Biochemist: The target is an anti-anti-sigma factor from Actinophytocola: MTSTGPEKSSPVTILIDGASGISVTGILDATTLPELNRAVLEFFDRAAGSEIDVLTLDLSTVSACDGAASAAVRHAQSVCADRAMALRVVPSEAVRQVMAPRR
The starting nanobody, numbered sequentially, is: QVQLVESGGGSVQAGGSLRLSCVASGDTDSIQTLGWFRQAPGKEREGVAALIVFFGTTYYADSVKGRFTVSLDNAKNTVYLQMNSLKPEDTALYYCAAGLYITPRLLVASEYQYWGQGTQVTVSA

Here is the predicted structure of the unmutated complex.
């Protein structure tokens, strides 16, 4: 039986909402990306056999990020596609700026 | 609520080109996917092209690959369909659609929640 995860020294907080999604708060970069990718897989392990057909990836409280944000969403999309699941991404302004084409 | 308005349809001879536009308004931040669909008389509506907003990734029906290009201008909330090398078989009412989810089947109409009124494209032999 596993306890609550490690202490909150990480620059990112990831919450798996067993109802429908994953929320990410803080810094999403190459150093924190593996934690998010693991959470996506854990979400689907918990959801196995359920009627959940959408993953909401809530990045609205990501305060800083780099190209890892794109990698995280691409990974989530791939996992969803393998399971015939839909994905919804809610970006923060920081995430939008990293993904926006140069103007 | 999202509103979609298509324009740019018309008549052209085979081999010609047309560019369709679709302007989105309302809750445009909620849009995850944008698609172009078409329906010829007596036929079912079919997916033509789609785009995932977050990535800019595009998808095409086999029948239009290499001839049609979908693109998005986020600043104008406008999605385009550039149609080159048009064939009589491309004659249809073309619809713009917006989806709230990224789904495995982006060229399937039931995956889209908002629709425009359509713009007619007629390609003569």
């Amino acid at each position: 039986m596993t306890s609550t995860g490690p202490e909150k020294s990480s620059p990112v907080t990831i919450l798996i909402d067993g109802a429908s999604g994953i929320s990410v708060t803080g810094i999403l970069d190459a150093t924190t990306l593996p934690e998010l990718n693991r959470a996506v897989l854990e979400f689907f392990d918990r959801a196995a056999g359920s009627e959940i057909d959408v993953l909401t990836l809530d990045l609205s409280t990501v305060s800083a990020c780099d190209g890892a944000a794109s990698a995280a969403v691409r990974h989530a999309q791939s996992v969803c596609a393998d399971r015939a699941m839909a994905l919804r991404v809610v970006p923060s302004e920081a995430v939008r700026q990293v993904m926006a084409p140069r103007r | 609520q999202v509103q979609l308005v298509e324009s740019g349809g018309g008549s052209v001879q085979a081999g010609g080109s047309l560019r369709l536009s679709c302007v989105a308004s309302g809750d445009t931040d909620s849009i995850q996917t944008l698609g172009w669909f078409r329906q010829a008389p007596g036929k079912e509506r079919e997916g033509v092209a789609a785009l995932i907003v977050f990535f800019g990734t595009t998808y095409y029906a086999d029948s239009v690959k290499g001839r049609f290009t979908v693109s998005l201008d986020n600043a104008k909330n406008t999605v385009y369909l550039q149609m080159n090398s048009l064939k009589p078989e491309d004659t249809a009412l073309y619809y713009c659609a917006a989806g709230l989810y990224i789904t495995p089947r982006l060229l399937v109409a039931s995956e889209y929640q908002y629709w425009g009124q359509g713009t007619q494209v007629t390609v003569s032999a």

Structural biologist: Every structure and binding effect here is computed, not measured.

Biochemist: Would Asp29Pro + Ile52Val + Ile102Leu be worth keeping in the binder?

Structural biologist: No, predicted binding declines sharply. In the parent sequence, CDR3's Ile102 packs against target Gln77 and Leu87 and forms a backbone hydrogen bond with Leu87. Ile52 only grazes Gln77, and Asp29 has no steady partner. The variant has no reliable placement, so I can't single out a swap.

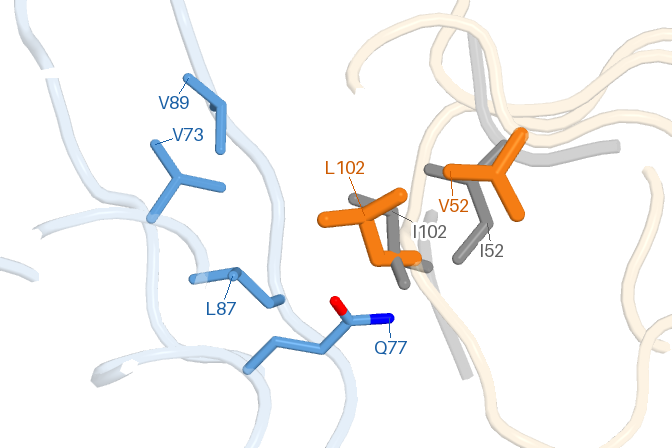
Ile102Leu and Ile52Val near target Gln77 and Leu87, with old side chains gray, new ones orange and target residues blue. In every panel, a dashed line is a polar contact in that particular model; the description keeps to bonds found in a majority of the models.

Biochemist: Is Gln32Ile + Phe54Met + Phe55Lys predicted to bind more strongly?

Structural biologist: No, far more weakly, with no trustworthy pose. CDR1's Gln32 hydrogen-bonds to the backbone of target Val89, which an isoleucine side chain cannot do. The swaps also remove two CDR2 rings: Phe54 against target Val73, Val89, Val95 and Met99, and Phe55 against Ser70, Val73 and Arg74.

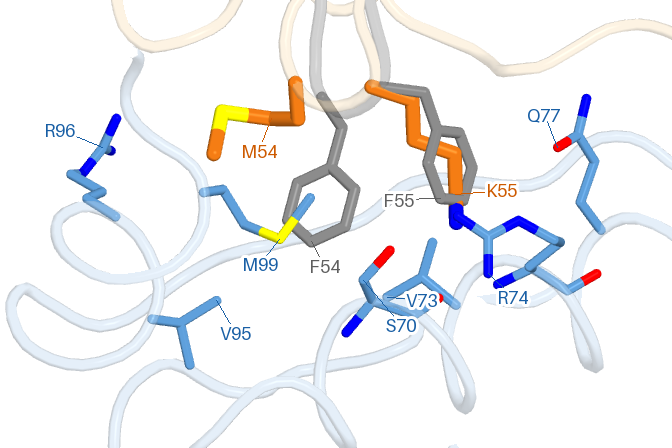
Phe54Met and Phe55Lys, overlaid on the parent's pose, near target Val73, Arg74 and Met99.

Biochemist: What would you anticipate from Asp29Asn + Ile52Val + Tyr59Ser?

Structural biologist: A decline in predicted binding. Shortening binder residues 52 and 59 removes their light contacts with target Gln77. Asn29 brushes target Arg96 and binder Asn74 meets target Arg102, apparently without compensating.

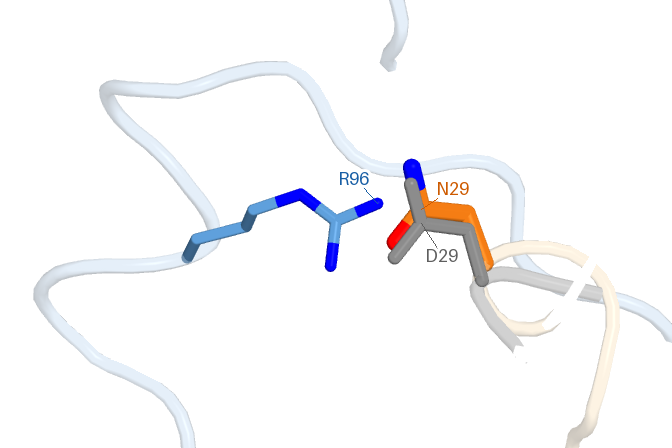
Asp29Asn beside target Arg96.

Biochemist: Is Phe55Tyr + Leu100Ile + Tyr101Phe better, worse or the same as the parent sequence?

Structural biologist: About the same, as modelled. Tyr55 adds hydrogen bonds to target Gln77 and the backbone of Val73 and Arg74. Phe101 keeps the tyrosine's packing on target Val54 and Arg88 and adds Ala86, while Ile100 still just skims Arg88. New hydrogen bonds may merely replace those made with water.

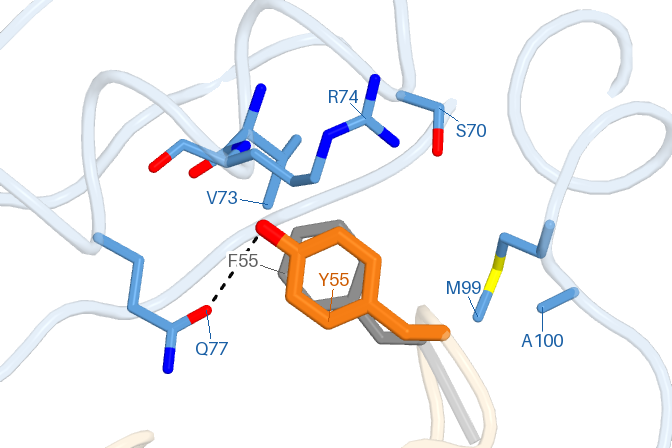
Phe55Tyr near target Val73, Arg74 and Gln77.

Biochemist: After Leu100Tyr + Ile102Leu, how well does the nanobody bind?

Structural biologist: Much less well, the prediction says. Leu102 retains isoleucine's contacts, and Tyr100 stays marginal to target Arg88. Elsewhere, binder Gln32 loses its packing on Arg88, and Phe54 leaves target Val73. The reshaped CDR3 may shift the whole binder, though local contacts don't explain so large a drop.

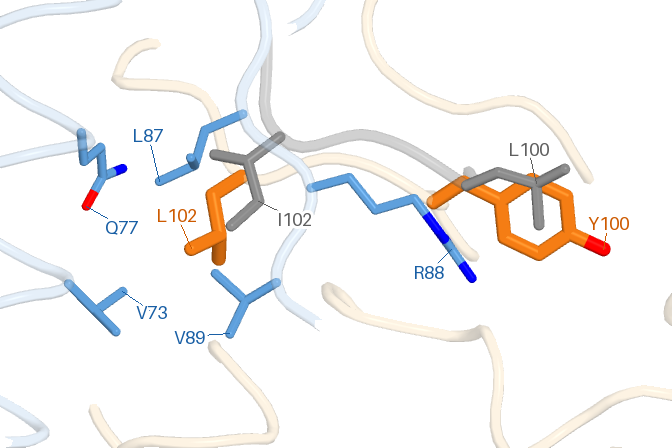
Ile102Leu and Leu100Tyr near target Gln77, Leu87 and Arg88.

Biochemist: Would Phe54Met + Phe55Asp be worth adopting?

Structural biologist: Yes, predicted binding improves, and this becomes the parent sequence. Met54 keeps target Val89 and Met99, trading Val73 and Val95 for Pro91. Asp55 gives up the ring's packing and only grazes target Met99 and Pro101. Two adjacent rings may have been too bulky for this hydrophobic patch, but the swaps can't be separated.

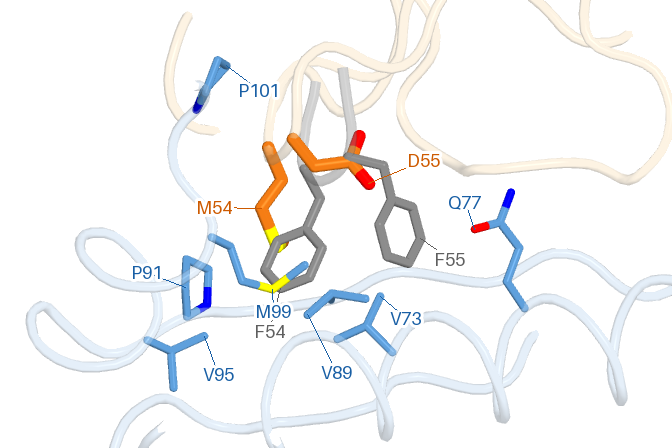
Phe54Met and Phe55Asp near target Val89, Pro91 and Met99.

Biochemist: Is Ile102Gly + Thr103Trp expected to bind more strongly?

Structural biologist: No, it appears far weaker and finds no dependable pose. Glycine removes the side chain lying against target Gln77 and Leu87 and could loosen the backbone pairing there. Tryptophan adds considerable bulk where threonine barely reached target Ala86.

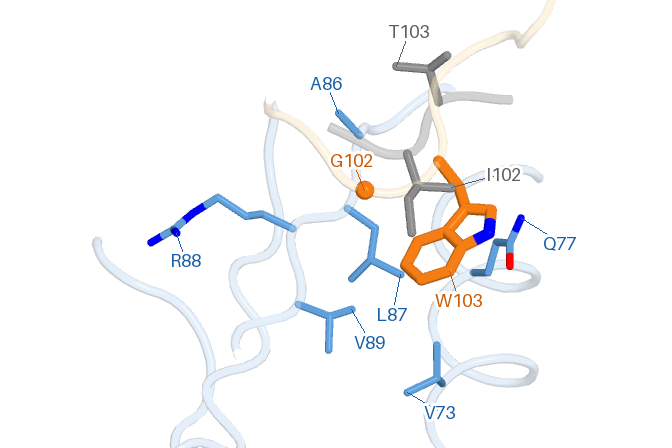
Ile102Gly and Thr103Trp, overlaid on the parent's pose, near target Ala86 and Leu87.

Biochemist: What outcome do you anticipate for Gln32Asn + Met54Leu + Glu111Ser?

Structural biologist: A predicted improvement, so all three carry forward. Asn32 keeps the hydrogen bond to target Val89's backbone, though it no longer packs on Arg88. Leu54 retains methionine's partners and adds target Val73 and Arg96, suggesting a fuller fit. Binder Pro104 also picks up target Met85, while residue 111 makes no steady contact either way.

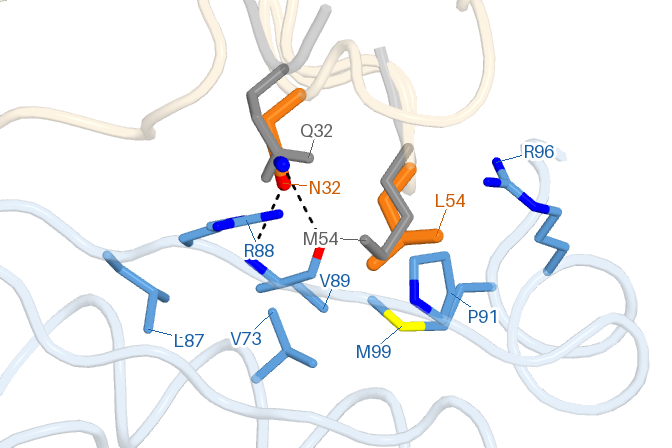
Met54Leu and Gln32Asn near target Val73, Val89 and Arg96.

Biochemist: How does Ile102Val + Pro104Phe compare with the parent sequence?

Structural biologist: Far worse, by prediction. Val102 preserves the backbone bond to target Leu87 but, one carbon shorter, loses the packing on Gln77 and Leu87. Phe104 keeps proline's contacts with target Ala81 and Ala84 but loses Met85. Backbone pairing alone seems insufficient.

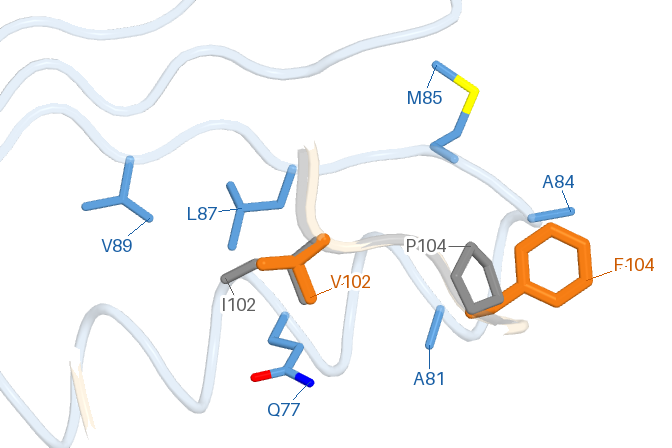
Ile102Val and Pro104Phe near target Gln77, Ala84, Met85 and Leu87.

Biochemist: And how well does it bind after Ile102Thr + Pro104Ile?

Structural biologist: Probably much less well; the model cannot place it confidently. Threonine puts a smaller, polar side chain where isoleucine covered target Leu87. Losing proline may also relax the loop that rests on target Ala81, Ala84 and Met85.

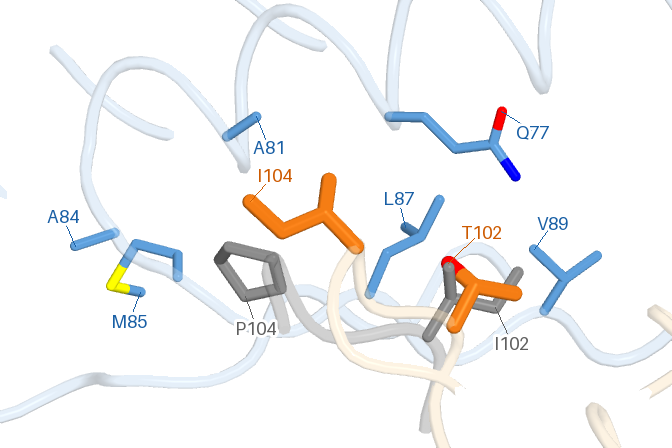
Ile102Thr and Pro104Ile near target Ala81, Met85 and Leu87.

Biochemist: Would Leu54Ile + Asp55Ser + Ile102Tyr be worth keeping?

Structural biologist: No, computed binding falls steeply, and no convincing pose remains. Binder Asp55 was peripheral, but Leu54 packed around target Val89 and Met99, and Ile102 against Gln77 and Leu87. Tyrosine may be too large there, although both hydrophobic contacts change together.

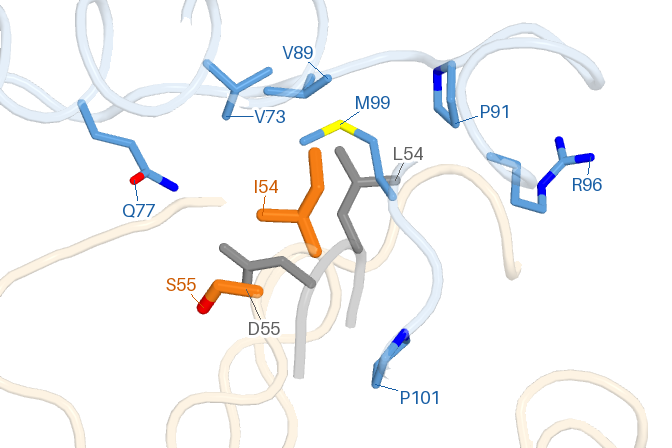
Leu54Ile and Asp55Ser near target Val89, Met99 and Pro101.

Biochemist: Is Leu34Met + Asp55Phe + Ser111Glu predicted to bind more tightly?

Structural biologist: No, much more weakly. Phe55 packs against target Val73, Arg74 and Met99, far more than aspartate did, but binder Leu54 loses Val73 and Pro104 loses target Met85. The ring may displace better contacts. Binder residues 34 and 111 have no steady target contact, though indirect effects are possible.

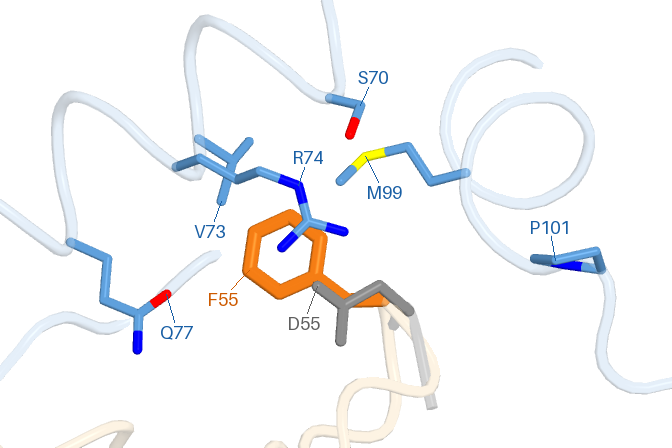
Asp55Phe near target Val73, Arg74 and Met99.

Biochemist: What would you expect from Thr58Pro + Tyr101Val?

Structural biologist: An improvement in modelled binding, making this the parent sequence. Val101 keeps tyrosine's contacts with target Ala86 and Arg88 while giving up target Val54, and binder Asp55 now settles against Met99. Valine favors extended backbone, which could help beside the target's strand. Pro58, like threonine, has no steady contact but might stiffen CDR2. Either could be responsible.

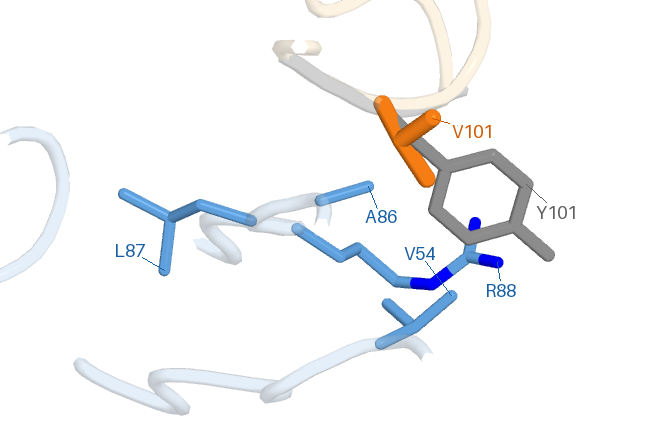
Tyr101Val near target Val54, Ala86 and Arg88.

Biochemist: Is Asn32Asp + Ile52Asn better, worse or the same?

Structural biologist: Predicted to be far worse, without a credible pose. Asn32's amide can donate a hydrogen bond to target Val89's backbone, whereas aspartate normally only accepts. Ile52 hardly reaches target Gln77, but a polar replacement might disturb the binder's own packing.

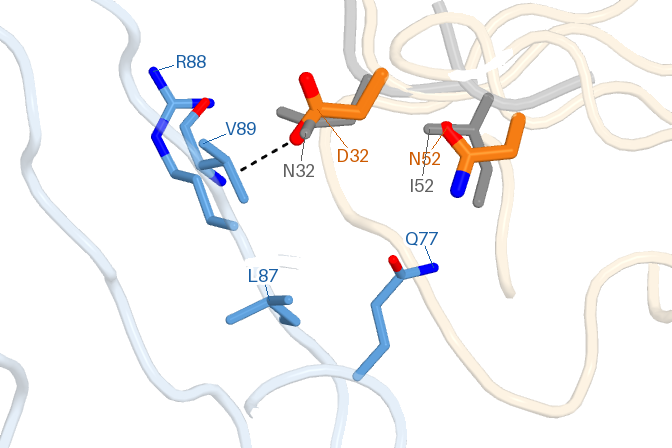
Asn32Asp and Ile52Asn near target Gln77 and Val89.

Biochemist: After Ile52Thr + Leu54Ile, how well does it bind?

Structural biologist: Probably less well. Thr52 grazes target Gln77 as isoleucine did. Ile54 keeps target Val89, Pro91 and Met99 and touches Val73, but drops Val95 and Arg96, which leucine reaches in this parent. Binder Asp55 also loses its packing on Met99. Branching nearer the backbone may suit this patch less.

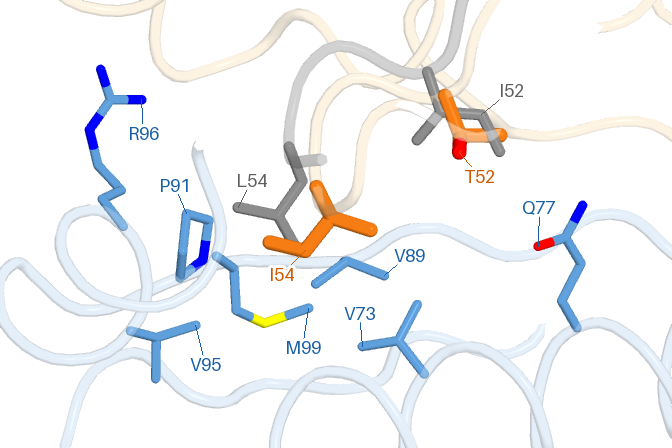
Ile52Thr and Leu54Ile near target Gln77, Val95, Arg96 and Met99.

Biochemist: Would Asp55Asn + Pro104Ile be worth adopting?

Structural biologist: No, predicted binding declines. Asn55 merely brushes target Met99, where aspartate packed. Ile104 holds only target Ala81, losing Ala84 and Met85, so proline's compact ring seems to fit this loop better.

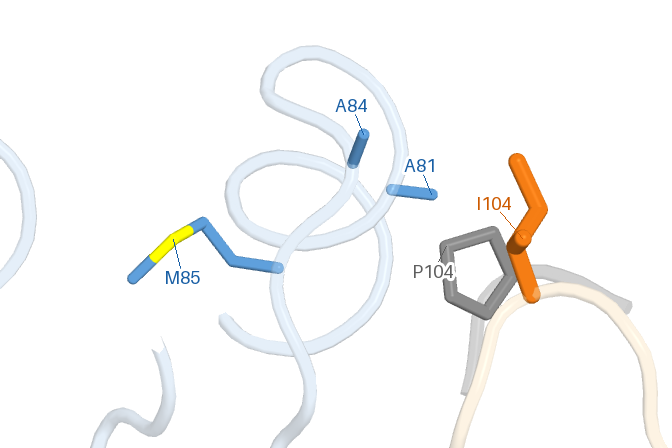
Pro104Ile near target Ala81, Ala84 and Met85.

Biochemist: Which design comes out best overall?

Structural biologist: The one carrying Gln32Asn + Phe54Leu + Phe55Asp + Thr58Pro + Tyr101Val + Glu111Ser. It has a confident modelled interface and far better predicted binding than the start: QVQLVESGGGSVQAGGSLRLSCVASGDTDSINTLGWFRQAPGKEREGVAALIVLDGTPYYADSVKGRFTVSLDNAKNTVYLQMNSLKPEDTALYYCAAGLVITPRLLVASSYQYWGQGTQVTVSA

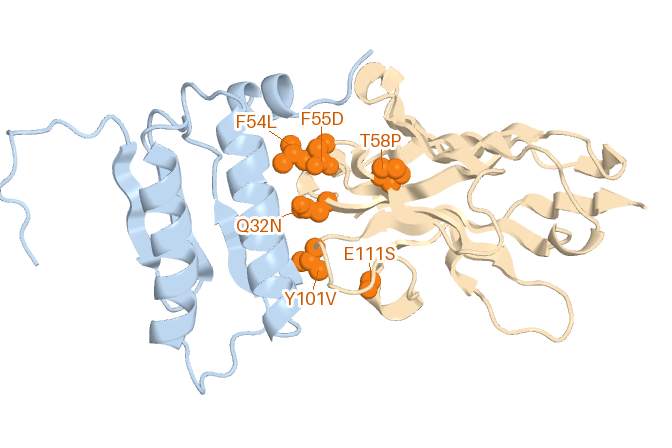
The final complex, with the target pale blue, the binder pale orange and side chains that differ from the start as orange spheres.

Biochemist: So what does this target want from a binder?

Structural biologist: The predictions favor close-fitting, moderately sized side chains along the target strand from Ala86 to Val89. Binder Ile102 packs on Gln77 and Leu87 and pairs with Leu87's backbone. Every variant replacing it fares far worse, though none changes it alone. Around it, they favor Val101 against target Ala86 and Arg88, Pro104 against Ala81, Ala84 and Met85, and an amide at binder position 32 for Val89's backbone.

In CDR2, they favor leucine at 54 for the patch of target Val89, Pro91, Val95, Arg96 and Met99, with a small aspartate at 55. Two unchanged binder residues add polar contacts in the final model: Asp29 forms a salt bridge with target Arg96, and Tyr59 hydrogen-bonds to Gln77.

Since swaps always come in groups, the cautions are inferences: avoid replacing binder Ile102, Pro104 or Ile52, losing the hydrogen-bond donor at 32, or restoring phenylalanine at 55 simply to gain contacts.